# Designing a nanobody against a YhcH/YjgK/YiaL family protein

The starting design was a 126-residue nanobody that sat, mainly through CDR2 and CDR3, against a YhcH/YjgK/YiaL family protein from the Tenebrionibacter/Tenebrionicola group. All structures and binding outcomes here were computed, not measured.

Target: MIVGNILAPLHWLPVTVRQAIERFKVNKIRERPGGRYAIDGDRLFVLISDDMTEPREARLAEYHMHYLEIHIVLDGREGIAFSCHPAGHAGNNWLVENDVVFIAEGQQEKILILEPDDFAIFWPGEVYKPLCAVDEPARLRKAIIKMWVK

Starting binder: QVQLVESGGGLVQPGGSLRLSCAASGSLSDDHLYGWYRQAPGKQRELVAHILGEDFIKYADSVKGRFTISRDNAKNTVYLQMNSLKPEDTAVYYCNEKDPLYLLRPGYRPENYNSWGQGTQVTVSS

Predicted structure:
């Protein structure tokens, strides 16, 4: 897990991650309507959404098996709960088509508060709970850069 | 996009039981999260219970051991069995359906991922 801001120096990020963020910025994807935008087919793409945050207890915790995700707040504020502990056993697993495992919750969850241009990066196997309300449920515009990782 | 209709609320004495029903306008999805929420006067809406598929279930601590969420796919209905009711369980109870993966689906629009019923009143008083 890495947390930062897309307007700050990014030379310290892994090269492929930095390049993904640079491609997102150069192609002006942040200004596009909600949808899916390929940068390199299914290996690298961006999801743009306009959504509502929800109380943390109403959110599911999740992790991915194959995709790294870069969560970027574009407008509003997002709480993301996360766990530094390994994911437990997955229950009934329907993830293959969607590359997501839902779990009850992460052990000893901590919370990030992201503001516009802040990002959080989650590698495969890292447990997190996105779209949490900071205070009250509120509107949120965000991007998720999805990058396939072997 | 699914329409939800709650029923089964009413007035009950402390220690009593009620069963809430949530009828969906179409087939229940194994990929969607179905839940019951409640809102007491002057309080925020809070999760009571939710179910994903048939076996991924979460309860609020305040109702654990007293309430049971279940689903009947043949009847397109989600249930909340409420036992050992207390005055603090008095609230409007809402049924909810969510697509927890709306952000991951190509071409999916967020406005269709969250549906609410109109609510049913539960009053627990002597």
């Amino acid at each position: 897990m890495i947390v930062g801001n897309i307007l700050a120096p990014l030379h310290w990020l892994p090269v492929t991650v930095r390049q993904a963020i640079e491609r997102f910025k150069v192609n002006k994807i942040r200004e596009r309507p909600g949808g899916r935008y390929a940068i390199d087919g299914d290996r690298l793409f961006v999801l743009i959404s306009d959504d509502m945050t929800e109380p943390r207890e109403a959110r599911l915790a999740e992790y991915h098996m194959h995709y790294l995700e870069i969560h970027i707040v574009l407008d509003g504020r997002e709480g993301i709960a996360f766990s530094c502990h390994p994911a437990g056993h997955a229950g009934n697993n329907w993830l293959v088509e969607n590359d997501v495992v839902f779990i009850a919750e992460g052990q000893q969850e901590k919370i990030l508060i992201l503001e516009p241009d802040d990002f959080a990066i989650f590698w495969p196997g890292e447990v997190y709970k996105p779209l949490c309300a900071v205070d009250e449920p509120a509107r949120l515009r965000k991007a998720i850069i999805k990058m396939w990782v072997k | 996009q699914v329409q939800l209709v709650e029923s089964g609320g009413g007035l009950v004495q402390p220690g009593g039981s009620l069963r809430l029903s949530c009828a969906a306008s179409g087939s229940l999805s194994d990929d969607h999260l179905y839940g019951w929420y409640r809102q007491a006067p002057g309080k925020q809406r809070e999760l009571v219970a939710h179910i994903l598929g048939e076996d991924f279930i979460k309860y609020a601590d305040s109702v654990k051991g007293r309430f049971t969420i279940s689903r009947d796919n043949a009847k397109n209905t989600v249930y909340l069995q409420m036992n050992s009711l207390k005055p603090e369980d008095t609230a409007v109870y809402y049924c909810n359906e969510k697509d927890p993966l709306y952000l991951l689906r190509p071409g999916y629009r967020p406005e269709n991922y969250n549906s609410w019923g109109q609510g049913t009143q539960v009053t627990v008083s002597s």

Numbering runs sequentially along each chain, not by an antibody scheme. Binder L33, L52, F56, P100 and L101 covered a hydrophobic patch around target L60 and F102. Binder K58 and K98 formed salt bridges with target E105 and E54, respectively. Each mutant was made from, and compared with, the baseline: the best design up to that point.

## 1. K98S and P106D

In CDR3, K98S replaced the lysine paired with target E54, and P106D the proline resting against target R36. The pair was predicted to reduce affinity sharply. The mutant could not be placed reliably on the target, leaving its contacts unknown. Losing the salt bridge, the proline's rigidity, or both may have been responsible.

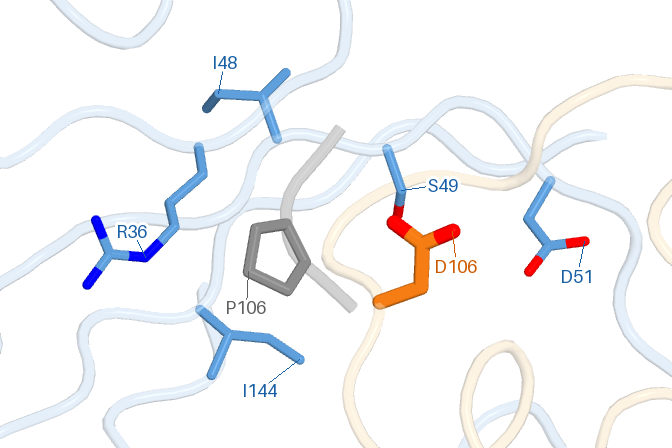
P106D laid onto the earlier design's pose near target R36, S49 and D51, with the old side chain gray, the new one orange and target residues blue. Throughout, dashed lines are the polar contacts of just the one model drawn; the text counts only contacts that most of the models share.

## 2. L33H and D55T

L33H changed a CDR1 leucine touching target L60, and D55T a CDR2 aspartate that grazed target N92. The prediction classed this mutant as roughly affinity-neutral, and it was not kept. Binder H33 still met target L60, but the pose shifted. Among other changes, binder H50 gained target L60 while binder Y102 left target D51 and L131, so gains and losses may have cancelled.

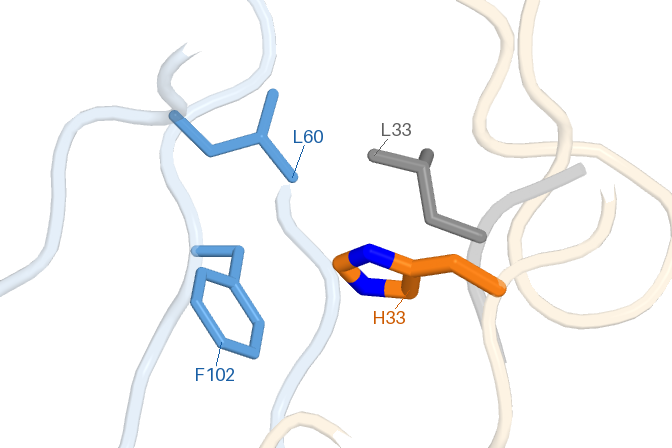
L33H beside target L60 and F102.

## 3. K58N

K58N replaced a CDR2 lysine that hydrogen-bonded to the backbone of target E57 and paired with target E105, while lying near target K129. It was flagged as probably making little difference to affinity, and the baseline stood. Binder N58 simply rested against target E105. Relief from repulsion between the lysines may have offset the lost bonds.

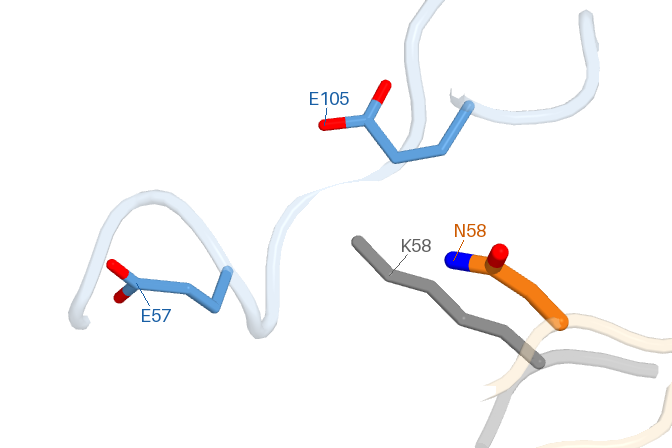
K58N with target E57 and E105.

## 4. K98F

K98F put an aromatic ring in place of the CDR3 lysine bridging to target E54. The complex was predicted to form far less readily, and no dependable pose emerged. Changing this position alone was therefore enough for a large loss, probably because target E54 lost its charged partner, although the ring's bulk may have contributed.

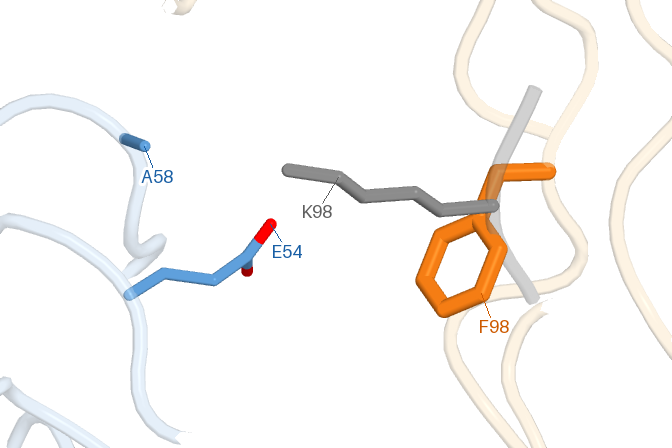
K98F with target E54 and A58.

## 5. L33G

L33G removed the CDR1 side chain lying against target L60. In predicted binding, the mutant about matched the baseline and was set aside. Glycine made no lasting contact and the pose moved: binder F56 left target L60 and A104, and binder Y102 left target D51. A new hydrogen bond from binder Y113 to target R59 may have compensated.

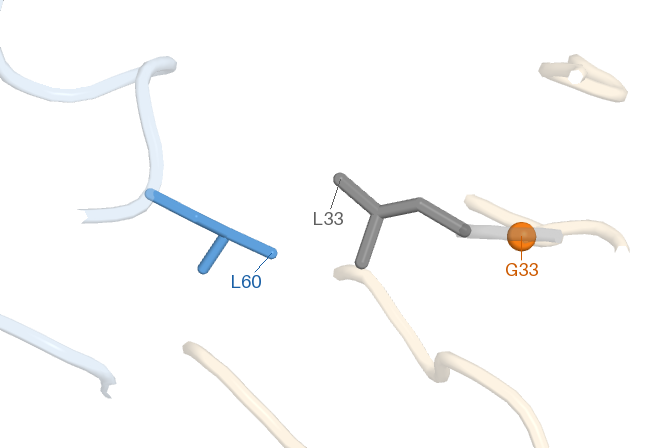
L33G next to target L60.

## 6. D55H

D55H exchanged the CDR2 aspartate that brushed target N92 for histidine. The model returned essentially unaltered binding, so aspartate stayed. Histidine touched target N92 just as lightly, suggesting that the negative charge contributed little at this edge.

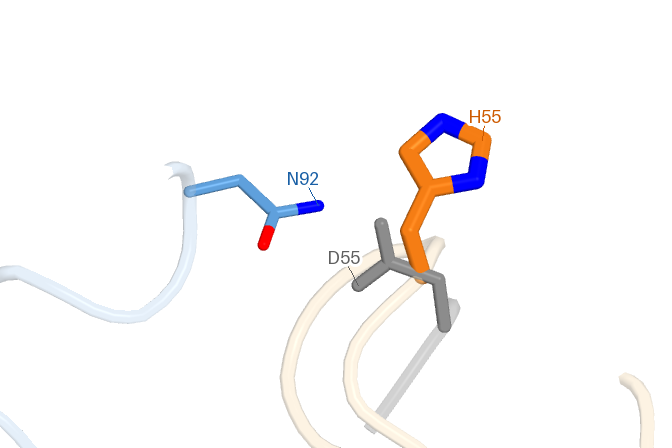
D55H near target N92.

## 7. R105M

R105M removed the charge from a CDR3 residue in marginal contact with target N98. The change was predicted to be about neutral for affinity and was not adopted. Methionine found no consistent partner, as might be expected of a position largely outside the interface.

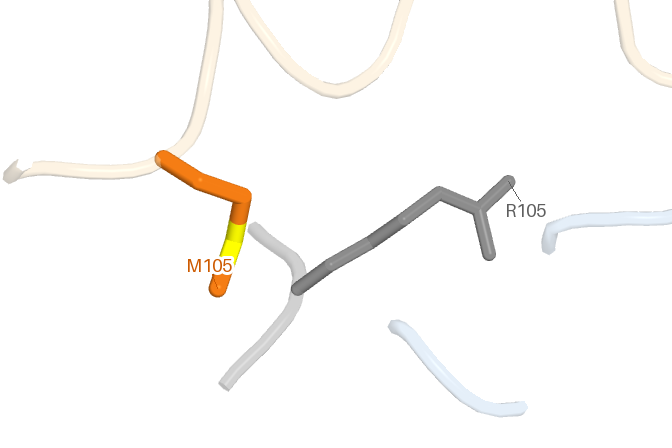
R105M, with the old binder laid onto the new pose and no target residue close enough to draw.

## 8. F56V

F56V shrank the CDR2 side chain that lay across target L60, I103 and A104. The prediction classed it as affinity-enhancing, and it became the baseline. Valine sat against target N93, F102 and I103. Binder H50 now reached target L60, and binder K58 hydrogen-bonded to the backbone of target R59. In this background, the smaller hydrophobic group may have let neighbouring CDR2 residues settle more closely.

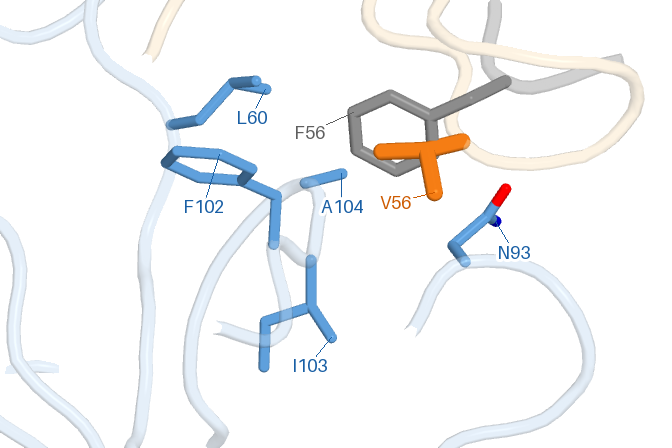
F56V among target L60, N93, F102, I103 and A104.

## 9. L101I and L103R

In CDR3, L101I changed a leucine that by now touched target L95, N98, V100 and F102, and L103R one lying against target D51 and L131. The pair was flagged for a large predicted affinity gain and was carried forward.

Binder I101 kept target N98 and F102, while binder R103 lay along target S49 and formed a salt bridge with target D51. Binder Y102 gained a hydrogen bond to that same aspartate, binder Y108 reached target G34, and binder K58 traded its bond to target R59 for a salt bridge with target E105. Giving a carboxylate a positive neighbour in place of leucine is a plausible explanation, but neither substitution was tested alone.

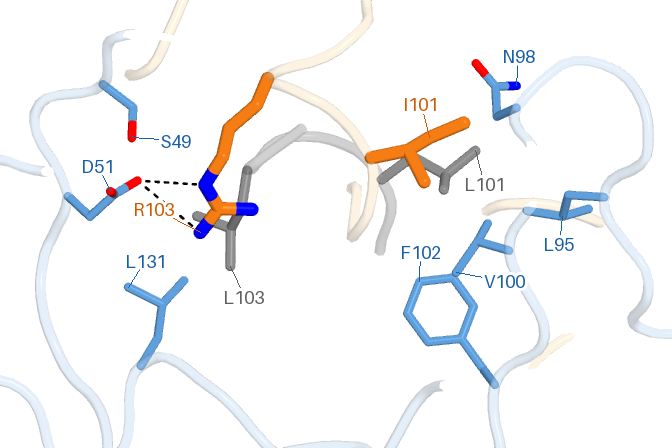
L101I and L103R with target S49, D51, N98 and F102.

## 10. V56F and R109S

V56F restored the ring where valine touched target N93 and I103, while R109S changed a CDR3 arginine with no stable contact. Predicted binding was about level with the baseline, which was retained. Binder F56 met target A90, F102, I103 and A104. Binder I101 gained target V100, but binder H50 lost target L60. Valine's earlier advantage may have depended on its surroundings, or R109S may have masked a cost.

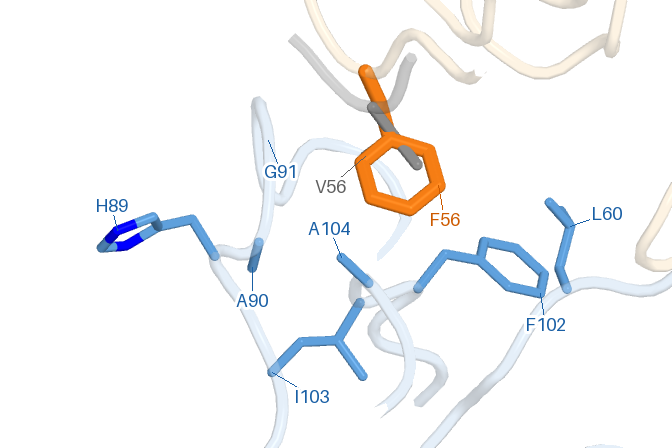
V56F with target A90, F102, I103 and A104.

## 11. V56F and Y102G

V56F again replaced the valine on target N93 and I103, and Y102G removed the CDR3 tyrosine hydrogen-bonded to target D51. The model indicated impaired binding, and the mutant was dropped.

Binder F56 touched target A90, G91, F102 and I103, while the glycine held no contact. Binder R103 left target S49 and D51 for target E62, and binder Y108 bonded to D51 instead. The tyrosine may have helped position the arginine. That V56F was tolerated in the previous mutant points toward Y102G, without isolating it.

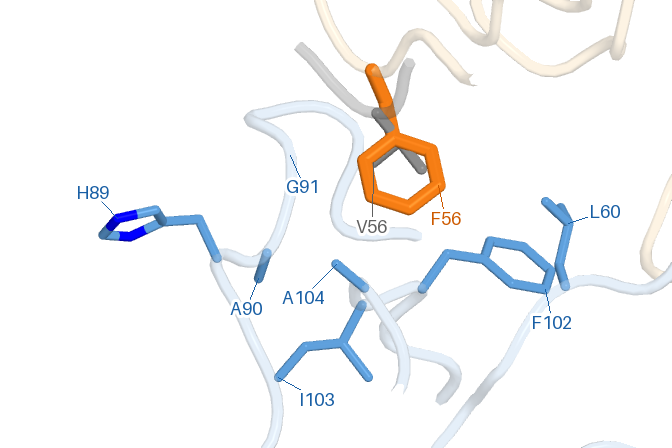
V56F beside target A90, G91, F102 and I103.

## 12. L33F

L33F enlarged the CDR1 residue resting on target L60. The complex was expected to form less readily, so leucine stayed. The ring touched target L60 and F102, and binder K58 gained contact with target L60 and the backbone of R59. These added contacts do not explain the loss. Crowding is possible, given that the smaller histidine and glycine had been tolerated in an earlier background.

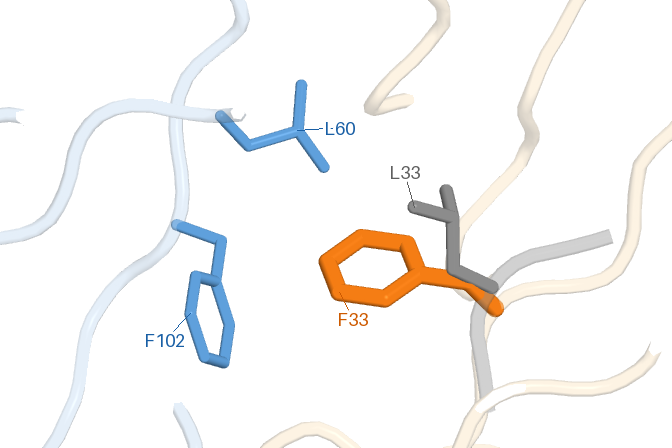
L33F with target L60 and F102.

## 13. L52M

L52M replaced the branched CDR2 side chain on target L60 and F102 with a longer, more flexible one. It outperformed the baseline in predicted binding and took its place. Methionine kept those partners and extended to target N93. The backbone of binder D30 also hydrogen-bonded to that asparagine, while binder D55 and V56 met target G91 and N92, respectively. The extra reach probably helped engage this stretch without uncovering the hydrophobic patch.

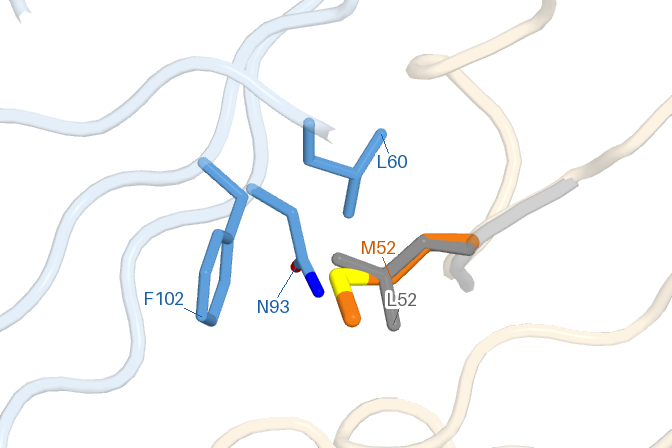
L52M among target L60, N93 and F102.

## 14. D55S and Y108T

D55S changed the CDR2 aspartate now touching target G91. Y108T replaced a CDR3 tyrosine that lay over target G34, G35 and S49 and hydrogen-bonded to the backbone of target D50. The pair was flagged as a predicted affinity loss and discarded.

Serine bonded to the backbone of target N92, but threonine made no sustained contact. Glycines leave backbone exposed for a flat ring to cover, and threonine was probably too short to do so. The separate effects of the substitutions were not established.

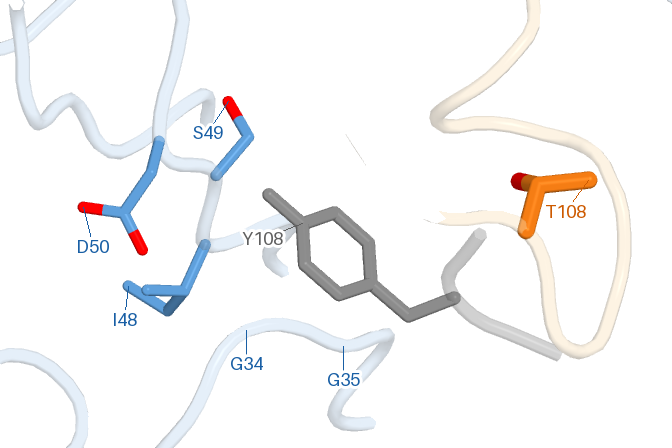
Y108T with target G34, G35, S49 and D50.

## 15. D55E

D55E lengthened the acidic CDR2 side chain beside target G91. The complex was predicted to form about as readily, and the baseline was unchanged. Glutamate hydrogen-bonded to target N92, but binder D30 lost its bond to target N93 and binder V56 left target N92, apparently an even exchange.

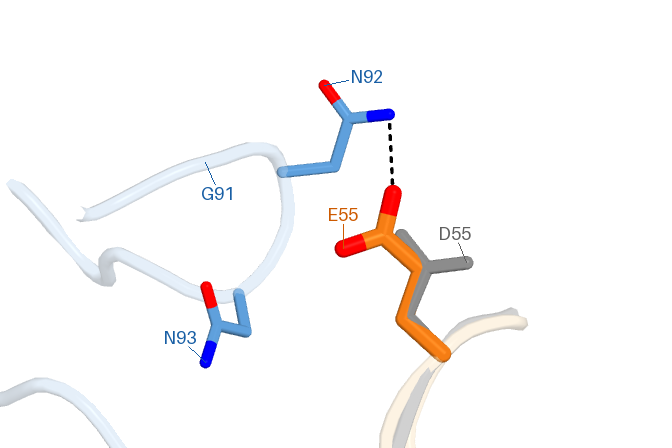
D55E near target G91, N92 and N93.

## 16. D31L and I101L

D31L replaced a CDR1 aspartate against target L95, and I101L reverted the CDR3 isoleucine touching target L95, N98 and F102. The mutant underperformed the baseline in predicted binding and was not kept.

Binder L31 still met target L95, but binder L101 did not. Binder D30 and M52 both lost target N93, and binder H50 lost target L60. Either substitution could have loosened the fit across the neighbouring loops.

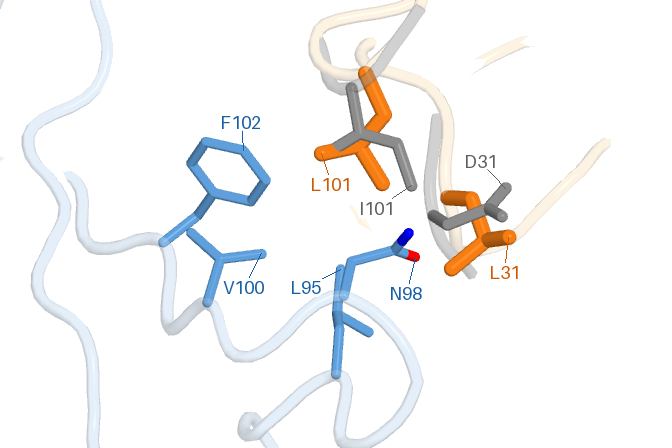
D31L and I101L with target L95, N98, V100 and F102.

## The resulting design

The best design was mutant 13, carrying L52M, F56V, L101I and L103R. It was predicted to bind far better than the starting nanobody, with a confidently modelled interface.

Final binder: QVQLVESGGGLVQPGGSLRLSCAASGSLSDDHLYGWYRQAPGKQRELVAHIMGEDVIKYADSVKGRFTISRDNAKNTVYLQMNSLKPEDTAVYYCNEKDPIYRLRPGYRPENYNSWGQGTQVTVSS

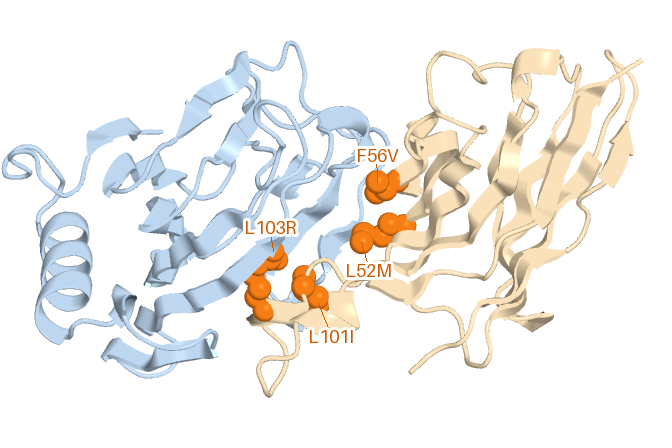
The whole final complex, with the target pale blue, the binder pale orange and side chains that differ from the start as orange spheres.

## What this target wants from a binder

The predictions favored a hydrophobic centre flanked by positive partners for the target's acids. On the binder, that meant lysine at 98 for target E54, and arginine at 103 with tyrosine at 102 for target D51. Over target L60, F102 and the stretch around N93, they favored medium-sized nonpolar side chains: methionine at binder 52, isoleucine at 101 and, less decisively, valine at 56. Tyrosine at binder 108 suited the surface at target G34 and G35. Support for binder positions 101, 102, 103 and 108 came only from paired substitutions.

The predictions argued against replacing binder K98, trimming binder Y102 or Y108, putting phenylalanine at binder 33, or combining D31L with I101L. Single substitutions at binder 55, 58 and 105 made little difference. Added contacts alone did not guarantee better predicted binding, and the favored changes were accompanied by closer engagement of neighbouring binder residues as well.